# Editing a nanobody against an MJ1316 domain protein

The target was the MJ1316 RNA cyclic group end recognition domain-containing protein from Chloroflexota.

Target sequence: MPKTVILHLTGEDPLLADIDQEPQPGDLFIKVTNMRKRDGKPVPYLAAGVQAVIFPWHRITFIELMPSEEERSQVIDFFRQ

Starting nanobody, numbered sequentially along the chain: EVQLVESGGGVVQPGGSLRLSCAASGFSMKYFEMSWVRQAPGKGPEWVSYIDRSGSITRYADSVKGRFTISRDNSKNTLYLQMNSLRPEDTALYYCAKPVEYDDPGALDLSSQGTLVTVSS

In silico complex, binder last:
């Protein structure tokens, strides 16, 4: 299953994306899929039909590797409103 | 705009079944785990069921385990709740919900209208 990450991009708000595997030593870029805002809305500058985006490392300040789907299934109090 | 619209509620006798649907628009449901939450008259919201993004992980409140089944169809942007062996205590307004944002999974958006389920003889 693809892993959810938060991409911290130079000069813009962080975005969510999926990766197939964690970055490896020696990678010169990262390929991500399903780019979206944190609330699930589309990223406005991506062309229609784009499924994958490649970033060079200089566009990224850091990447948060989010908890697995199993870890997220540990539901937090849903009465927060 | 982001909307969740529930349907499939109604009046049913004890032991009966209903299938609830939740249609999402304004966002792709595949980006979020989803939940069903219910609210009985005079009570606070009660979490009922949870399903992850792909549908491979499901969770249920003890009160409904074995009787309710959550499912999703991401290609139709729709969430489902199959409710079997219904009891009078299942009478409630049922909402589907997503987190407001991915980062805070406990902060559910419960702004939809819900669909009313009444179980009585």

Every structure and outcome here was computed, so the verdicts reflect predictions rather than measured affinities.

## R53G

Honestly, the R53G mutant looked like a step backward in the predictions. In the starting design, the first incumbent, binder R53 hydrogen-bonded to target T4 and formed a salt bridge with target D18, although it also lay near the positive charge of target R36. Glycine removed the whole side chain, and the mutant could not be placed reliably on the target. Lost contact or a looser backbone may have been responsible.

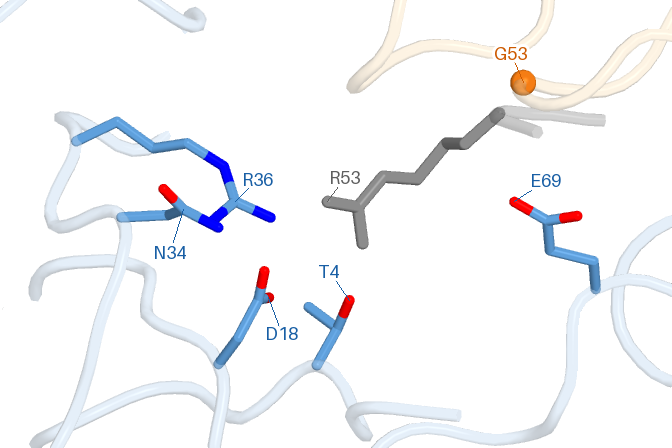
R53G near target T4, D18 and R36, with the old side chain in gray, the new residue in orange and target residues in blue. The close-ups each come from a single predicted structure, whose polar contacts are dashed; the text follows the consensus of the predictions, so the two can differ.

## R53W

What R53W did to predicted binding, relative to the incumbent, was reduce it sharply. Tryptophan replaced the flexible arginine beside target T4 and D18 with a broad, rigid ring system, and no convincing complex emerged. Simply filling the position was apparently not enough, and the ring may have been too bulky.

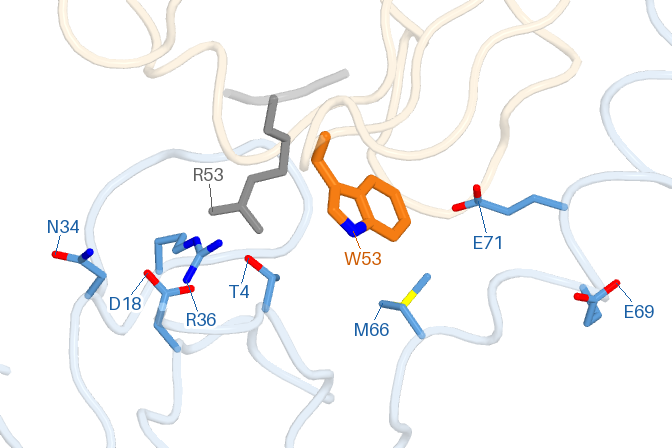
R53W among target T4, D18, N34 and R36.

## F32H/L108V

For the F32H/L108V mutant, modelled binding deteriorated badly. Binder F32 had rested against the target loop at D39 and G40, while binder L108 had touched target F78. Histidine made the first position more polar and valine shortened the second. The resulting binding mode was uncertain, and the loss could not be assigned to either edit.

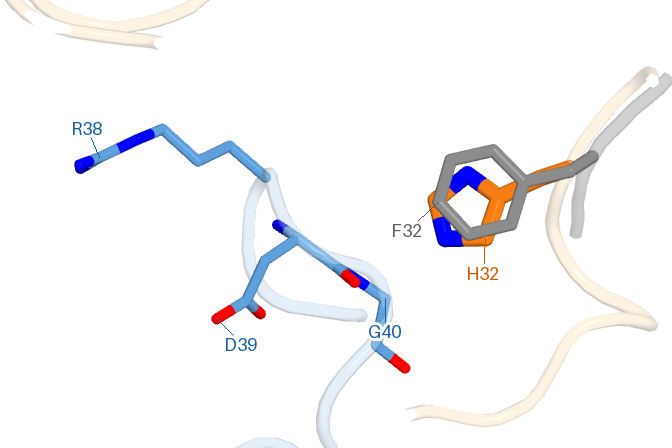
The F32H edit beside target R38, D39 and G40.

## Y50E

The predicted effect of Y50E on binding, judged against the incumbent, was a large reduction. Binder Y50 had leaned on S73 in a target helix, and the mutant found no dependable fit. Glutamate gave up the aromatic surface and brought negative charge toward a helix already carrying E69 and E70, either of which could have hurt.

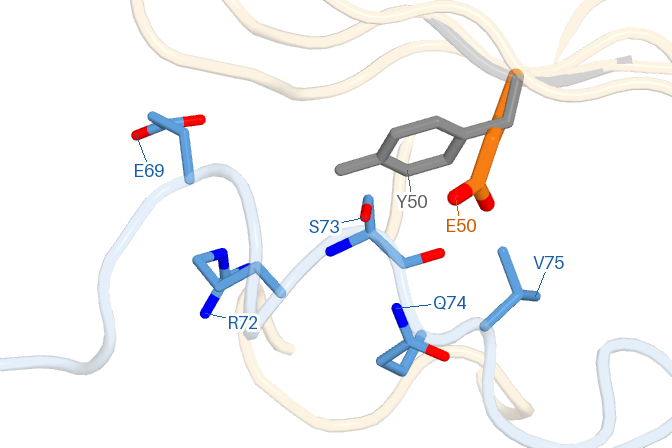
Y50E laid onto the incumbent's pose, with target E69, R72 and S73.

## R53Y/Y102W

The R53Y/Y102W edits severely compromised predicted affinity for the target. Binder Y102 had nestled among target T4, L16, M66 and R72, with backbone hydrogen bonds linking it to R38 and R72. Tryptophan might have crowded that site, but the mutant had no trustworthy pose. It also lost the arginine that paired with target D18, so the cause stayed open.

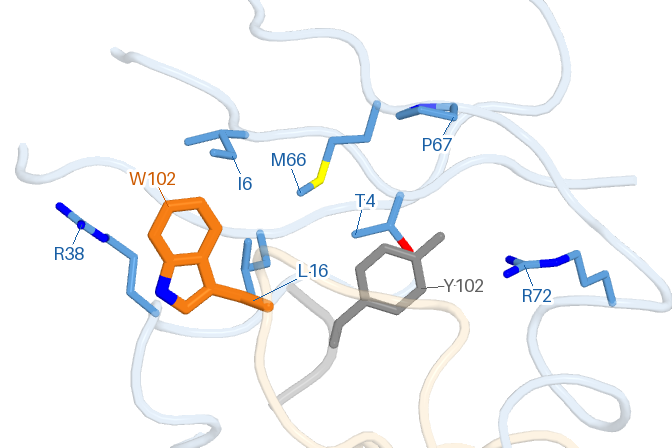
The Y102W edit among target T4, L16, R38, M66 and R72.

## Y102W/D104Y

Against the target, the Y102W/D104Y mutant was predicted to perform far worse than the incumbent. Binder D104 had made no lasting contact, whereas Y102 was closely surrounded by target residues. With both enlarged, the nanobody's placement became unclear. Another poor result involving Y102W cast suspicion on that edit without isolating it.

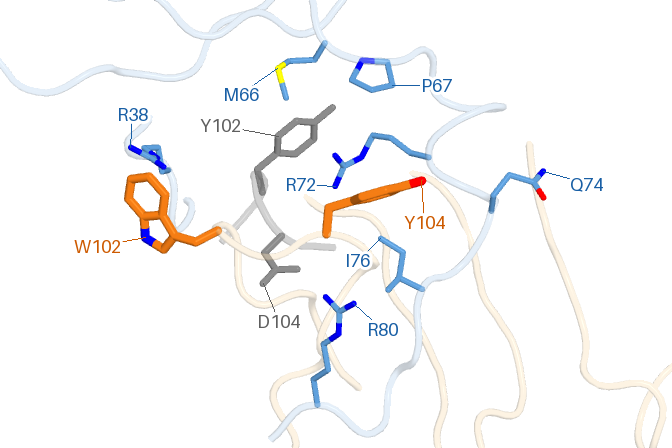
Y102W/D104Y laid onto the incumbent's pose, with target R38, M66, R72 and I76.

## R53S/I57R

The R53S/I57R mutant looked like a long step backward in the modelling, with no well-defined complex. Binder I57 had lain against target E69 and E70, so arginine might have seemed a natural partner for those acids. Any such attraction evidently failed to offset the combined cost of replacing the compact isoleucine and removing the arginine that reached target T4 and D18.

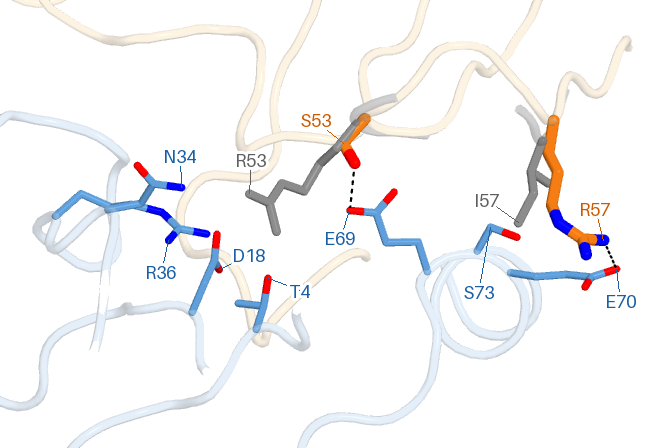
R53S/I57R with target T4, D18, E69 and E70.

## E33T

What E33T did to computed binding was reduce it relative to the incumbent. Binder E33 had formed a salt bridge with R72 on the target helix. Threonine, shorter and uncharged, could not reproduce that pairing, which plausibly explained both the decline and the lack of a settled pose.

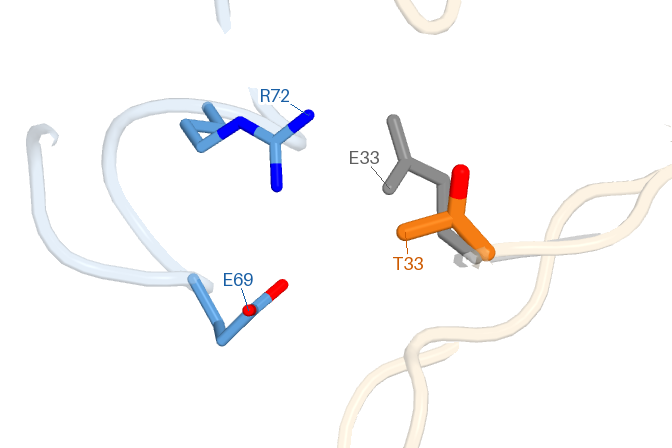
E33T beside target E69 and R72.

## E33R/D103E

For the E33R/D103E mutant, binding was predicted to deteriorate. E33R put a positive charge where the binder had faced target R72. D103E kept the negative charge that had paired with target R38 but lengthened the side chain. Repulsion was a reasonable suspect, though the edits came together and the modelled arrangement was unreliable.

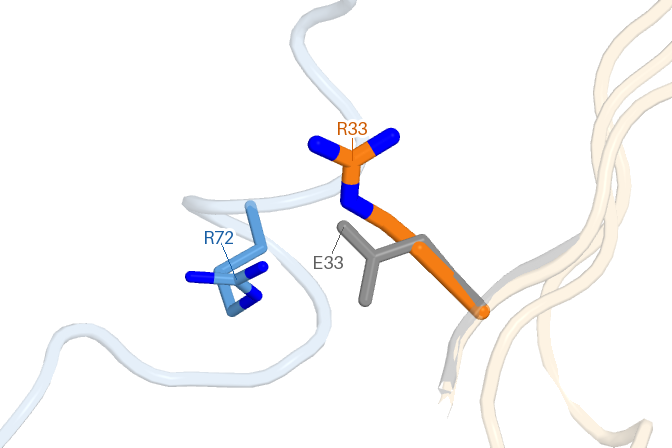
The E33R edit laid onto the incumbent's pose, beside target R72.

## I57H/R59S

The effect of I57H/R59S on modelled binding, judged against the incumbent, was a reduction. Binder I57 had touched target E69 and E70, while binder R59 had made a salt bridge to E70 and a hydrogen bond to S73. The mutant did not dock convincingly, perhaps because the edits together loosened its hold on that helix.

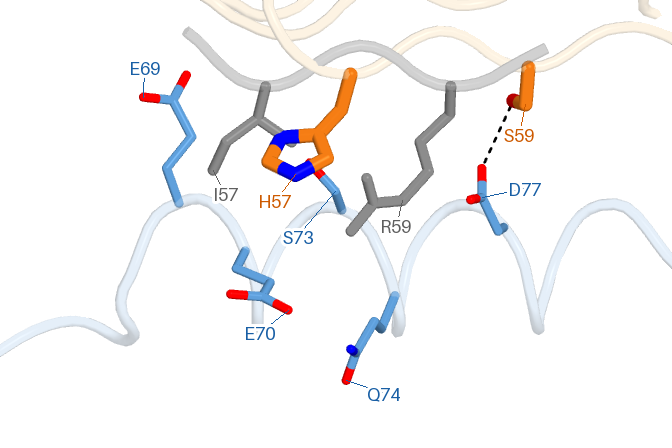
I57H/R59S alongside target E69, E70 and S73.

## D52S

The D52S edit boosted predicted affinity for the target, and this mutant became the incumbent. Binder D52 had held its negative charge close to target E69. Serine instead sat against that glutamate and hydrogen-bonded to it. Neighboring binder residues joined in, with new hydrogen bonds to E69 from the backbone of R53 and from both the backbone and side chain of S54.

The likely explanation was that removing the repulsion let the binder loop close around E69. Hydroxyl and backbone NH groups are well suited to holding a carboxylate.

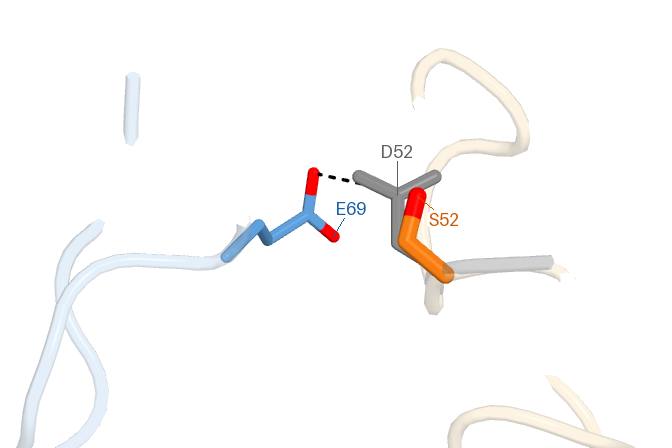
D52S next to target E69.

## E33T/I57R

Against the target, E33T/I57R, built on the D52S design, performed far worse than the incumbent in the predictions. Binder E33 had both touched target R72 and paired with its charge, and binder I57 had lain against target E69 and E70. No credible pose remained. E33T had already hurt alone in the starting design, so it probably contributed, while the share due to I57R was unresolved.

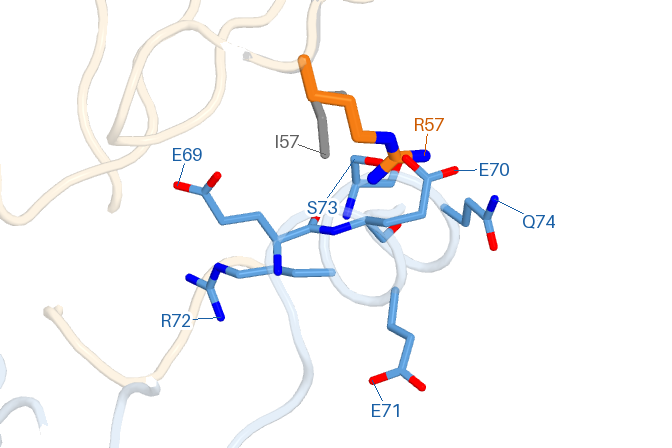
The I57R edit laid onto the incumbent's pose, with target E69, E70 and S73.

## R53L

Honestly, the R53L mutant looked like a wash in the modelling, and it was not carried forward. Leucine lost the arginine's bonds to target T4 and D18 and only grazed E69 and R72, but it also removed the like charge near target R36. Elsewhere, binder F27 and Y50 gained contact with target G40 and V75, respectively, while other contacts lapsed, including the hydrogen bond from binder R59 to target S73.

These gains and losses may have cancelled. The salt bridge to D18 was therefore dispensable, at least with D52S present and a medium-sized side chain at position 53.

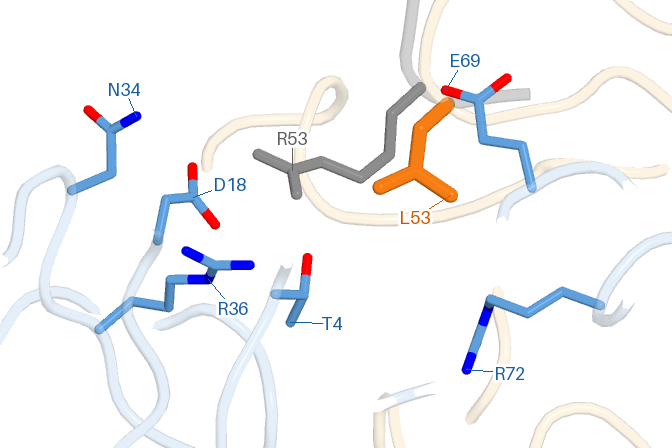
R53L with target T4, D18, R36, E69 and R72.

## E33N

What E33N did to expected binding, relative to the incumbent, was cut it steeply. Asparagine was still polar, but it lacked the reach and charge of the glutamate that had paired with target R72, and the complex became uncertain. Together with E33T, this suggested that polarity alone could not replace the salt bridge.

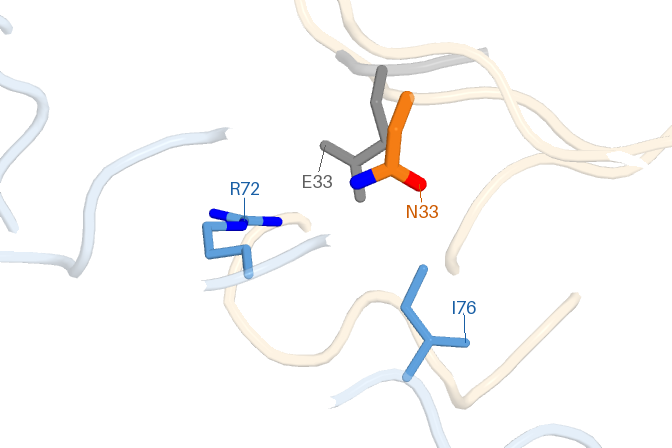
E33N near target R72 and I76.

## S54K

For the S54K mutant, predicted binding deteriorated greatly. Binder S54 had touched target M1 and hydrogen-bonded to target E69 through its backbone and side chain. Lysine merely brushed M1, P2 and E69, and binder S56 lost its own hydrogen bond to E69. Despite its complementary charge, the long side chain seemed to disrupt a close-fitting network of small polar groups.

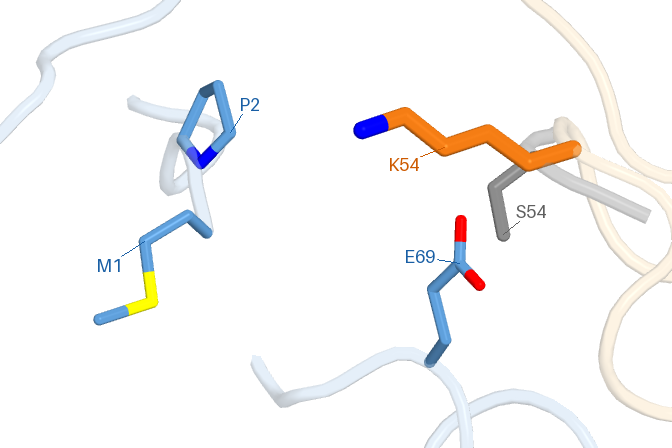
S54K beside target M1, P2 and E69.

## F32L

The computed effect of F32L on binding was an improvement, making F32L/D52S the incumbent. Binder F32 had rested against target D39 and G40, which leucine only skimmed. Binder E33 also lost its close packing with target R72, as did binder E101 with target R38 and D39. These contact changes did not explain the gain.

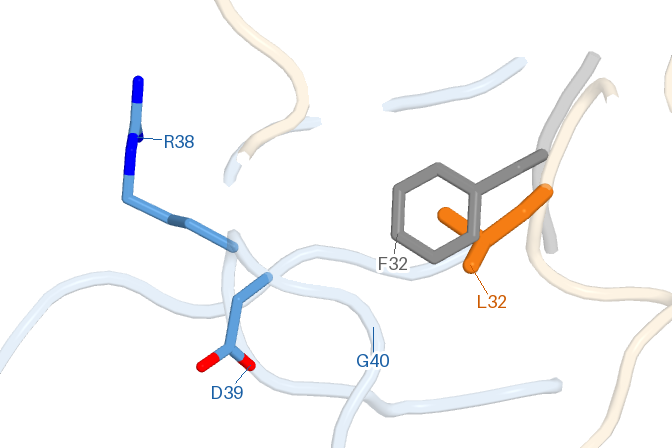
F32L next to target R38, D39 and G40.

## S28P/Y31W

The S28P/Y31W edits greatly boosted predicted affinity, and both joined F32L and D52S in the incumbent. Binder Y31 had lain against target N34 and R36. Tryptophan kept those contacts, extended to P42, and added a hydrogen bond to N34 and a backbone hydrogen bond to R36. Binder E33 also regained its packing against target R72.

The larger ring, with its NH donor, plausibly suited this partly polar target loop. Binder position 28 made no steady contact before or after, but proline could have stiffened its own loop, so the credit belonged to the pair.

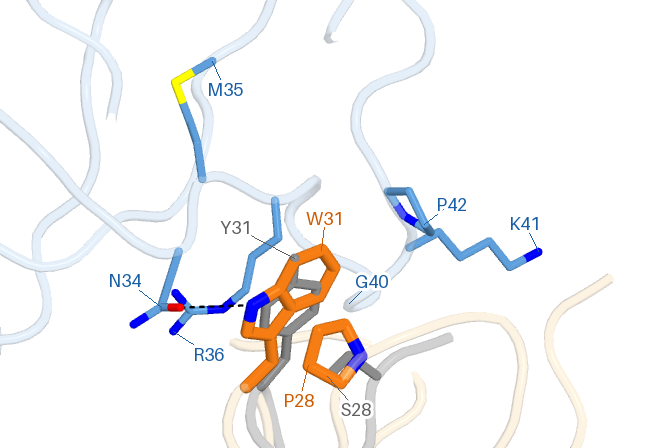
S28P/Y31W with target N34, R36 and P42.

## L32Q

Against the target, the L32Q mutant was predicted to perform on a par with the incumbent, which kept its leucine. Binder L32 by now sat against target G40, whereas glutamine made only glancing contact with D39 and G40. Binder V37 and L108 picked up target F79, while binder W31 lost its backbone hydrogen bond to target R36. Position 32 apparently did not require a hydrophobic side chain.

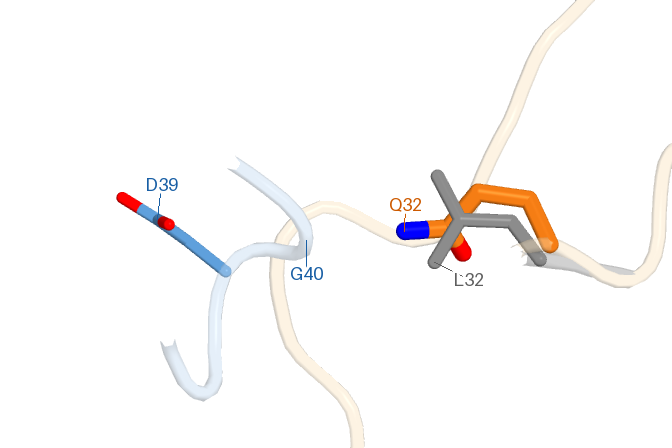
L32Q beside target D39 and G40.

## K98S

The K98S mutant looked like a major step backward in the predictions. Binder K98 had donated a hydrogen bond to the backbone of target D39, and with serine the nanobody had no clear placement. Serine was probably too short to span the gap, although lysine may also have supported the binder's adjoining loop.

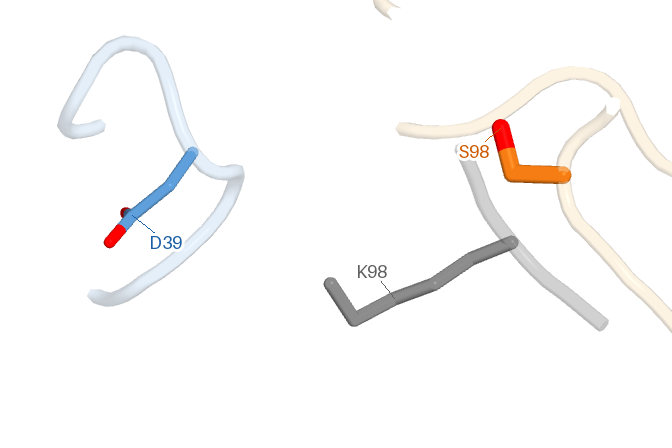
K98S near target D39.

## S28P/Y31W/F32L/D52S

The best design overall carried S28P/Y31W/F32L/D52S. It was predicted to bind far better than the start, and its interface was modelled with confidence.

Final sequence: EVQLVESGGGVVQPGGSLRLSCAASGFPMKWLEMSWVRQAPGKGPEWVSYISRSGSITRYADSVKGRFTISRDNSKNTLYLQMNSLRPEDTALYYCAKPVEYDDPGALDLSSQGTLVTVSS

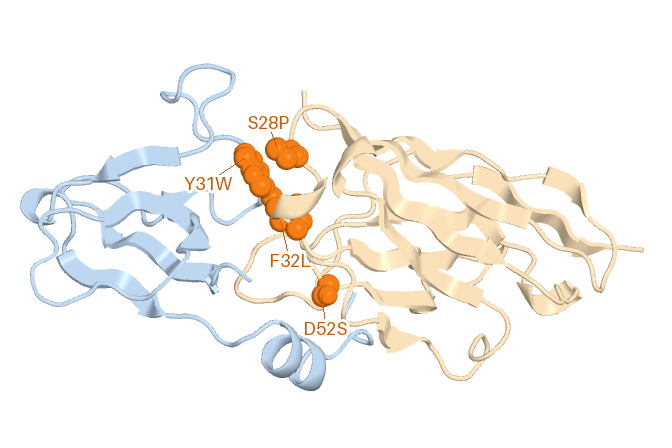
The whole final complex, with the target in pale blue, the binder in pale orange and the S28P/Y31W/F32L/D52S side chains as orange spheres.

## What this target wants from a binder

Along the target helix, the predictions favored small, neutral hydrogen-bond donors around E69, supplied by binder S52, S54 and S56, and a glutamate at binder position 33 to pair with R72. Binder Y50, I57 and R59 gathered around target S73. Farther along, the nonpolar surfaces of binder W47, Y50, P105 and L108 covered target I76 and F78.

On the target loop from N34 to P42, the favored design used a broad aromatic ring at binder position 31, tested only together with P28. Binder K98 reached the backbone of target D39, and binder D103 paired with target R38. Binder Y102 linked this loop to the helix while lying against target T4, I6, L16 and M66.

Some binder positions allowed a choice. Leucine beat phenylalanine at 32, and glutamine roughly matched leucine. At 53, leucine could stand in for arginine once D52S was present, whereas glycine and tryptophan fared poorly in the starting design.

The predictions argued against acids at binder positions 50 and 52, lysine at 54, and giving up E33 or K98. Replacements at 57, 59, 102, 103 and 108 lost only in paired edits, so they offered weaker warnings. Overall, the modelled interface rewarded avoiding like charge near target E69, but adding an opposite charge was no substitute for a side chain that fit.